The target was a DUF1036 domain-containing protein.

Target sequence: MKLGLITALAALVLGASLYPSPAAAAFTVCNSTTYGVVNVAYAVTWRDSNNQPYGESQGWWAIDPDTCKIILKNDISAYTVYIYAFANSDPTNRWWGGTNNYCLDPHLKFLYHGDAMDAPCNAGKSFGMRYIDTGSQSTYTYYLYN

Starting antibody Fv, with the heavy and light chains each numbered sequentially: VH: EVKLHQSGAELVNPGASVKISCKAPGYDVTRFYVEWVKQRPGHGLEWIGEILSYYGIINYNEKFKDKATFTADTSSNTAYMQLSSLTSDDSAVYYCAKNSFDYWGQGTTVTVSS VL: DIELTQSPSSMYASLGERVTITCKASQDIQNWLNWFQQKPGKSPKTLIYHAAMLDDGVPSRFSGSGSGQDYSLIISSLEFEDMGIYYCLQSDDTSYTFGGGTKLELK

In silico complex, binder last:
Amino acid sequence: MKLGLITALAALVLGASLYPSPAAAAFTVCNSTTYGVVNVAYAVTWRDSNNQPYGESQGWWAIDPDTCKIILKNDISAYTVYIYAFANSDPTNRWWGGTNNYCLDPHLKFLYHGDAMDAPCNAGKSFGMRYIDTGSQSTYTYYLYN
Amino acid sequence: EVKLHQSGAELVNPGASVKISCKAPGYDVTRFYVEWVKQRPGHGLEWIGEILSYYGIINYNEKFKDKATFTADTSSNTAYMQLSSLTSDDSAVYYCAKNSFDYWGQGTTVTVSS
Amino acid sequence: DIELTQSPSSMYASLGERVTITCKASQDIQNWLNWFQQKPGKSPKTLIYHAAMLDDGVPSRFSGSGSGQDYSLIISSLEFEDMGIYYCLQSDDTSYTFGGGTKLELK
């Protein structure tokens, strides 16, 4: 919408920018599945002012049934967002992904910068990830379901 | 198969320092986590820490933060662990590993003389 | 620090026998437990990650189970090449911790 006018400057809006308010600029994943705890990783790509591509991947967040977690605490409006998730109860058969390959670490918690986009992966292993259409919003909530 | 190559065995005096190298031919060693692990007979494996040099990320196991120092050299494409102020407790086999233990080096035996 | 207690510390088993090795964590590690095999004179090799996920190229006789604080590595039918030392590792905390190891010997 147009927060530009509400102009975060002097008005009440400034309070939001000074306080940790992840809901205002975050990517959130909710576990609405019946499979128990779900582990989630993200990958994001963006371009800098010179149109050069960058990427990042990070995991893993364990999300309890019927709860949500913020997995990226940034304004995501400039990001292309991808996820991969799997259920603790049945990792082989209960996973959420897609056809967009990025590098994740299946063994340990991780944070990969630039090398998230390597093909073949220099760090981690290649996973087919699910594209999330955030509509270029600065904040977004994605729901995992059966 | 990824092969990590470590420097050879070291026999050193107490109080000295030693520097172990780790290479991954065909890969940029600064762009993945290099893990360092200690193995003593009867004590199993101990995680020393990790470095992701390209992004300036270094994490030490608190137990080893005053013992070990990690570096990497972009021009030689080599990661290093330096162990300082050596004692007999530092006599061990030391491993490097890639991608949080996906691939391991062959190990470097360090023996601290009495 | 998260402590891992492996049991047994060593054992003998016959070819074809079902072998179970356990690893108990001092707190819930949310299935972030890996199993490694170290054959004599060799570096460790990953067998299982995230409690139950078989790593690429690992024989199907290996499996992992457990949750919370209690985890197991299972070899359904022991083969000669399975001799060696087995380690668990927790990766729930960024300060990783290995178990003490289990030496598996034939006969």

All structures and binding outcomes here are computed predictions, not measurements.

## Candidate 1: heavy Y55M and light Y49W

Heavy Y55M replaced a CDR-H2 tyrosine that lay against target H113 and hydrogen-bonded to the G114 backbone. Light Y49W replaced a framework tyrosine resting on target P106 and H107. Together they were predicted to disfavor complex formation, and the starting design remained the current lead. No reliable pose emerged, and neither substitution could be blamed individually.

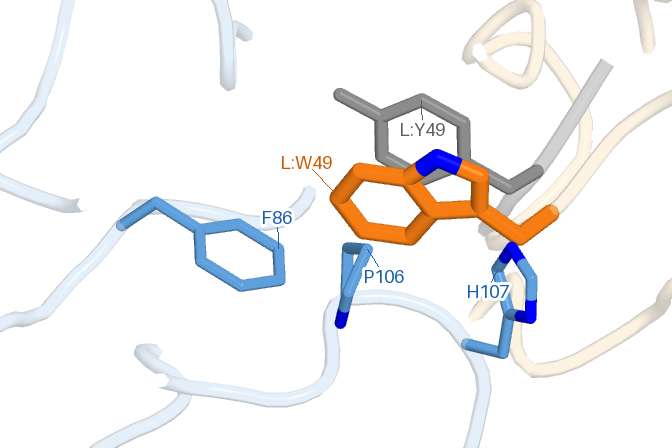
Light Y49W is shown with the old side chain in gray, the new one in orange, and target F86, P106 and H107 in blue. In every panel, a dashed line is a polar contact in that particular model; the discussion ignores those that don't recur across predictions.

## Candidate 2: light Y49M

Light Y49M alone exchanged the ring on target P106 and H107 for a flexible thioether. In the prediction, this mutant looked like a step backward. Its pose was uncertain, but the result suggested that hydrophobicity alone could not replace the tyrosine.

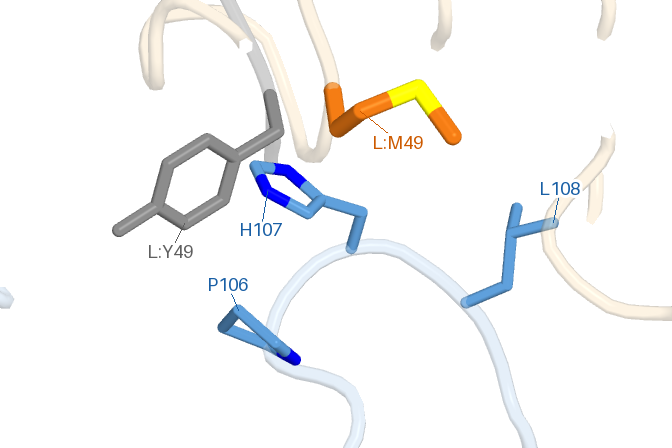
Light Y49M is shown beside target P106, H107 and L108.

## Candidate 3: heavy R31E

Heavy R31E reversed the charge of a CDR-H1 residue that touched target D115 and hydrogen-bonded through its backbone to target N122. The predicted outcome for binding was a large improvement, and the candidate became the current lead. The new glutamate sat near the like charge of target D115, normally an unfavorable arrangement, so the contacts did not explain the gain.

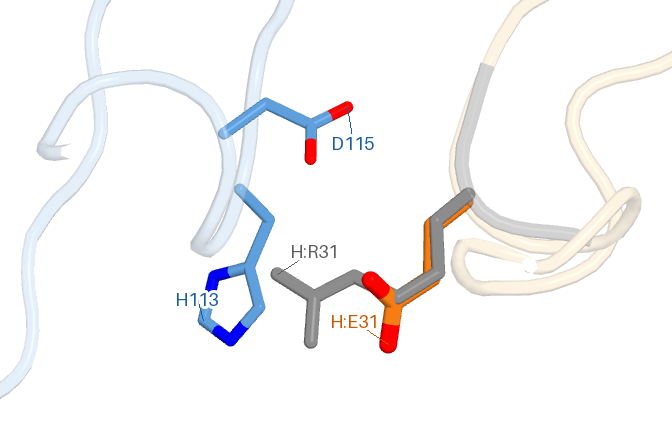
Heavy R31E is shown near target H113 and D115, with the old binder superimposed on the new pose.

## Candidate 4: heavy Y54N and light Y49D

Heavy Y54N removed a CDR-H2 tyrosine that packed against and hydrogen-bonded to target H113, while light Y49D replaced the ring on target P106 and H107 with a carboxylate. Applied to the current lead, the pair strongly disfavored modelled binding. No dependable pose was obtained. Lost aromatic packing was a plausible cause at either site.

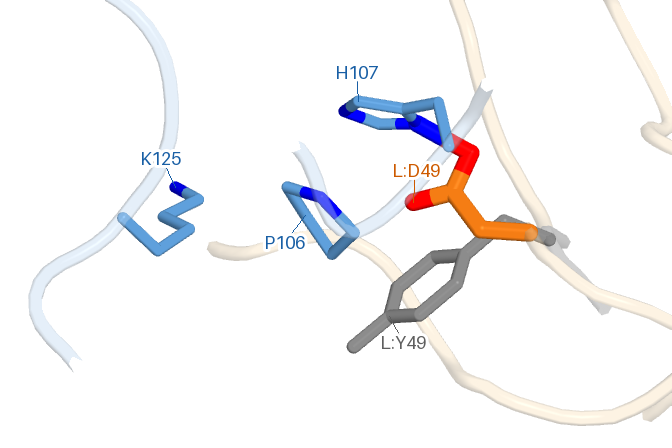
Light Y49D is shown with target P106, H107 and K125.

## Candidate 5: light N31V and D92A

Light N31V altered a CDR-L1 residue hydrogen-bonded to the backbone of target N88, and light D92A altered a CDR-L3 residue whose own backbone bonded to target K109. The combination was expected to hinder complex formation. Light V31 now packed against N88, and light A92 kept the backbone bond, but light H50 lost its hydrogen bond to N88. The polar losses may have outweighed new heavy-chain packing on target L108, Y112 and A123.

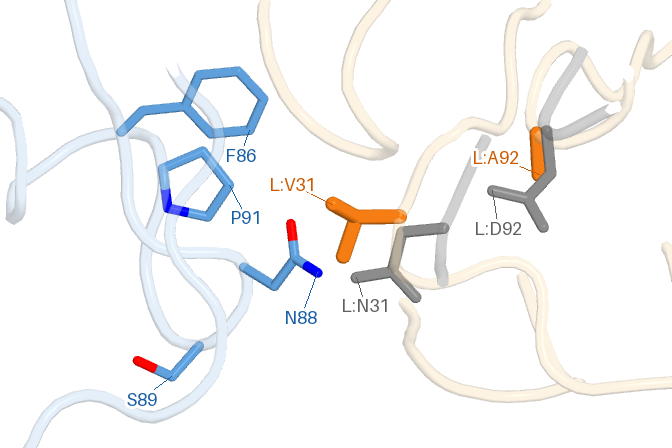
Light N31V and D92A are shown with target F86, N88, S89 and P91.

## Candidate 6: heavy Y33W and light Y49M

Heavy Y33W enlarged a CDR-H1 residue that only grazed target L111, and light Y49M again removed the ring on target P106 and H107. The modelled mutant looked like a large step backward and could not be placed with confidence. Light Y49M had already been unfavorable alone, although in an earlier lead, so the tryptophan's share remained unclear.

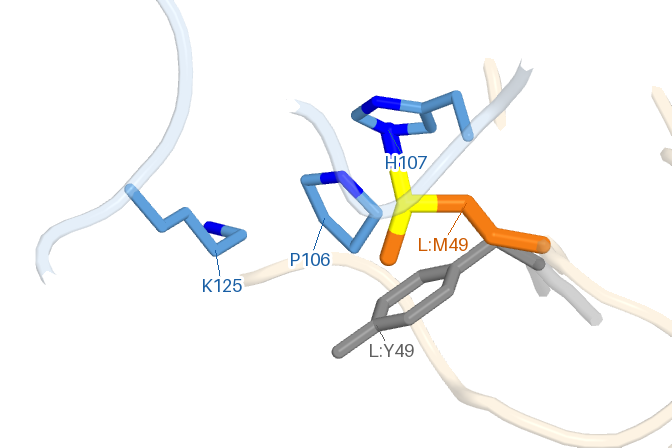
Light Y49M is shown beside target P106, H107 and K125.

## Candidate 7: heavy L52N

Heavy L52N put a polar amide in place of a CDR-H2 leucine that leaned on target L111. The result was a large improvement in predicted binding, and the substitution joined heavy R31E in the current lead. The asparagine hydrogen-bonded to the L111 backbone. Heavy E31 also gained a backbone-to-backbone bond with target H113, packing on D115 and a bond to the D115 backbone. Satisfying an exposed main-chain group probably helped seat the heavy chain along this target strand.

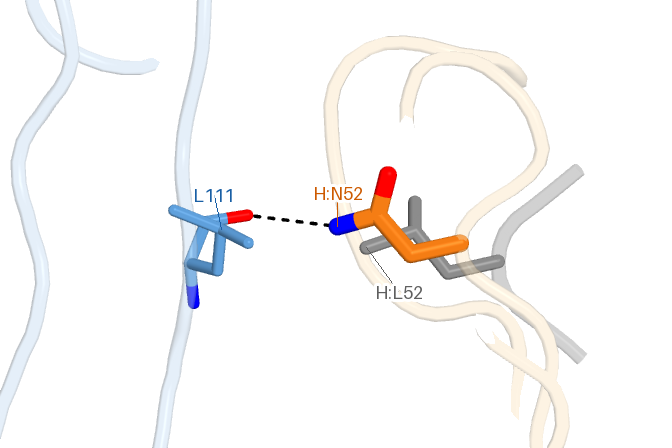
Heavy L52N is shown next to target L111.

## Candidate 8: heavy I57W

Heavy I57W introduced an indole at a CDR-H2 position in marginal contact with target L111. In the current lead, it was computed to disfavor binding strongly. The tryptophan did pack against L111, but heavy E31 lost its bonds to the target H113 and A116 backbones, and heavy F32 lost contact with target Y112. The added bulk apparently unseated CDR-H1.

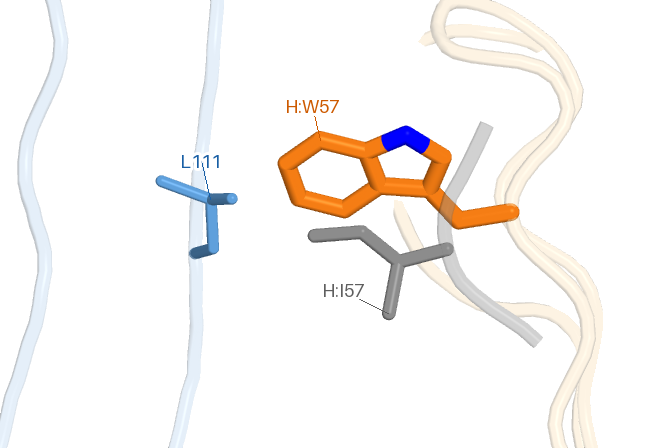
Heavy I57W is shown next to target L111.

## Candidate 9: heavy Y54R

Heavy Y54R exchanged the ring lying on target H113 for a long, positive side chain. It was predicted to disfavor complex formation markedly. The arginine formed a salt bridge with target D118, and the pose shifted. New contacts appeared, including a bond from heavy Y33 to the target L111 backbone, but heavy E31 lost its hold on H113 and heavy Y27 left target N122. The new charge pair seemed a poor trade for the original arrangement.

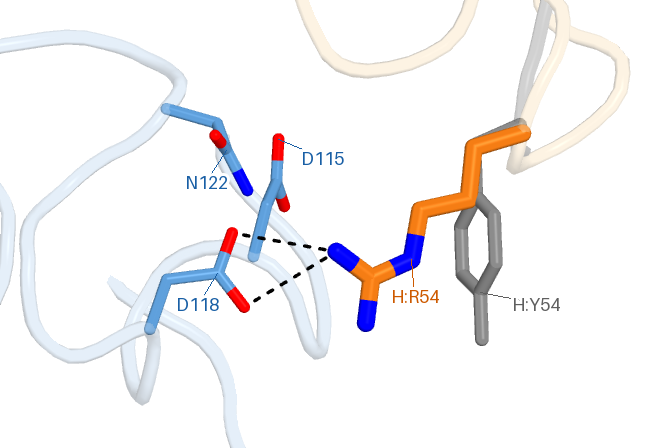
Heavy Y54R is shown with target D115, D118 and N122, with the old binder superimposed on the new pose.

## Candidate 10: light D55E and T94D

Light D55E lengthened a CDR-L2 acid that hydrogen-bonded to target H107 and paired with K125. Light T94D placed a charge on a CDR-L3 residue touching target K109. In the prediction, the mutant looked like an improvement, and both substitutions entered the current lead. Light E55 kept the aspartate's interactions, while light D94 formed a salt bridge with K109. Better reach or added charge pairing could have helped, but neither substitution was tested alone.

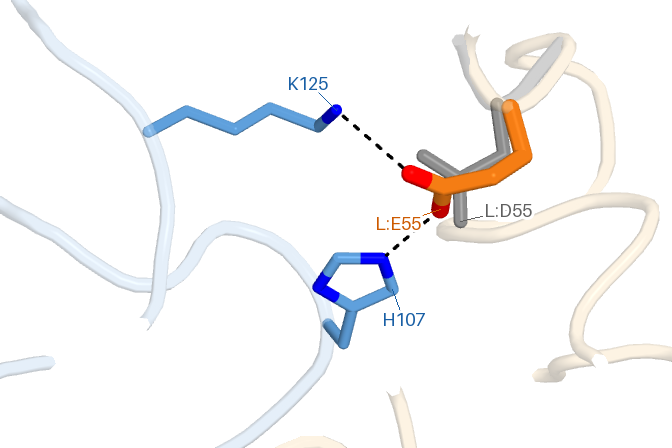
Light D55E is shown with target H107 and K125.

## Candidate 11: light Y49Q and H50Y

Light Y49Q replaced the tyrosine now lying against target P106, H107 and K125. Light H50Y enlarged its CDR-L2 neighbor, which touched target F86 and hydrogen-bonded to the side chain and backbone of N88. The outcome for computed binding was a steep decline. Without a trustworthy pose, loss of the tyrosine's packing could not be distinguished from disruption around N88.

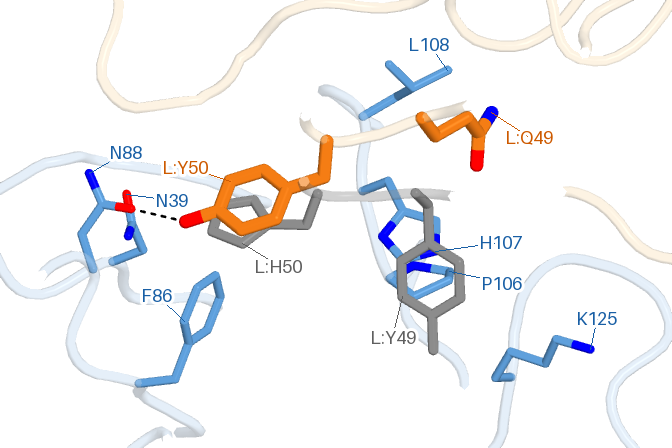
Light Y49Q and H50Y are shown among target residues including F86, N88, P106, H107 and K125.

## Candidate 12: light Y49S

Light Y49S left only a small hydroxyl side chain where the ring had met target P106, H107 and K125. Applied to the current lead, it strongly disfavored predicted binding. The serine touched only H107, and light E55 lost its salt bridge with K125. New contacts to H107 from heavy S100 and light T46 did not compensate. The tyrosine probably both filled this surface and helped position the target lysine.

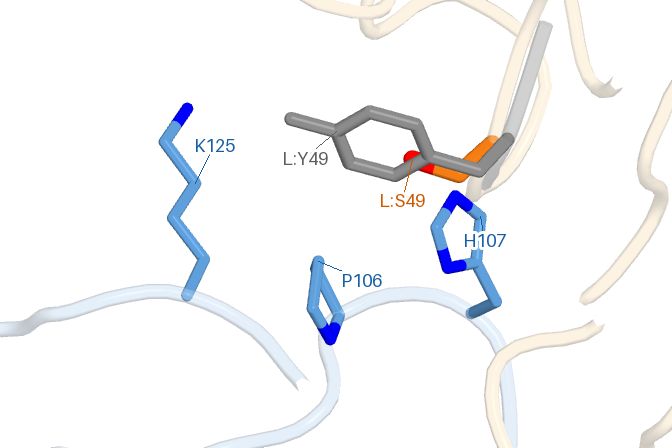
Light Y49S is shown with target P106, H107 and K125.

## Candidate 13: light W32H

Light W32H shrank a CDR-L1 ring that spanned target N39, W60, F86, H107 and L108. It was expected to disfavor complex formation greatly. The histidine instead hydrogen-bonded to target N39 and touched A62. The heavy chain gained salt bridges to target D105 and K109, but heavy E31 lost contacts along target H113 to D115. A small polar ring apparently could not cover this broad, partly aromatic patch.

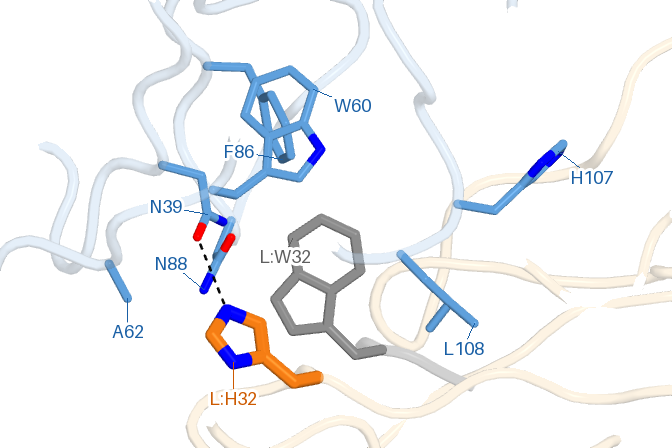
Light W32H is shown among target residues including N39, W60, A62, F86, H107 and L108.

## Candidate 14: light E55G

Light E55G removed the side chain that bonded to target H107 and paired with K125. The modelled mutant looked like a step backward. Glycine made no persistent contact with the target, and light Y49 no longer touched K125. Together with the serine result, this suggested that the acid and the tyrosine held the lysine jointly.

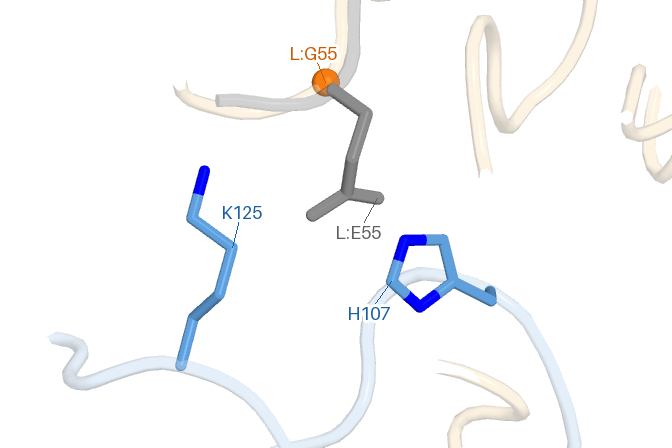
Light E55G is shown with target H107 and K125.

## Candidate 15: light D94E

Light D94E added a methylene to the acid paired with target K109. The predicted outcome for binding was essentially no change, and aspartate was retained. The glutamate had no stable target contact, which implied that this salt bridge contributed little.

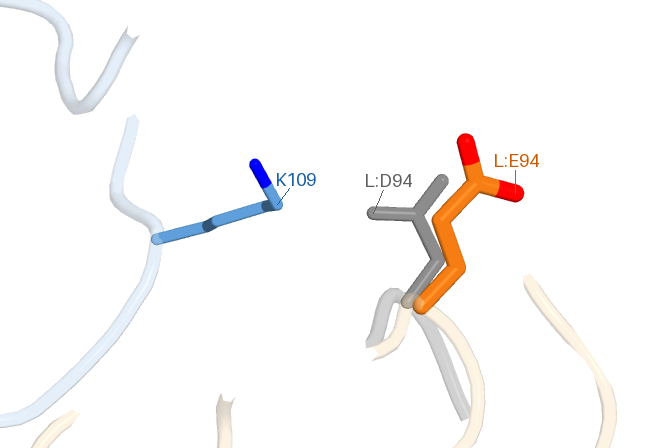
Light D94E is shown next to target K109.

## The final design and the target's preferences

The best design was candidate 10, carrying heavy R31E and L52N with light D55E and T94D. It was predicted to bind far better than the starting design, and its interface was modelled with confidence.

Final sequence: VH: EVKLHQSGAELVNPGASVKISCKAPGYDVTEFYVEWVKQRPGHGLEWIGEINSYYGIINYNEKFKDKATFTADTSSNTAYMQLSSLTSDDSAVYYCAKNSFDYWGQGTTVTVSS VL: DIELTQSPSSMYASLGERVTITCKASQDIQNWLNWFQQKPGKSPKTLIYHAAMLEDGVPSRFSGSGSGQDYSLIISSLEFEDMGIYYCLQSDDDSYTFGGGTKLELK

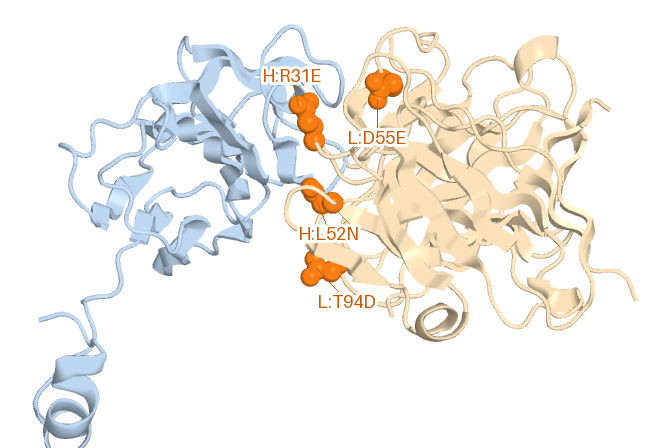
The whole final complex is shown with the target in pale blue, the binder in pale orange, and the side chains that differ from the start as orange spheres.

On the light chain, the predictions favored aromatic coverage around the target's P106 to L108 loop: tryptophan at light 32 and tyrosine at light 49. Every candidate that replaced either fared worse. They also favored an acid at light 55, facing target H107 and K125, whereas light 94 accepted either acid. Keeping light N31 and H50 as hydrogen-bonding partners for target N88 appeared preferable, although only paired substitutions tested this.

On the heavy chain, the predictions favored polar side chains able to bond to the target backbone between L111 and A116, namely glutamate at heavy 31 and asparagine at heavy 52, with tyrosine at heavy 54 resting on target H113. They argued against tryptophan's bulk at heavy 57 and against giving up established aromatic packing, even where a new salt bridge appeared in exchange.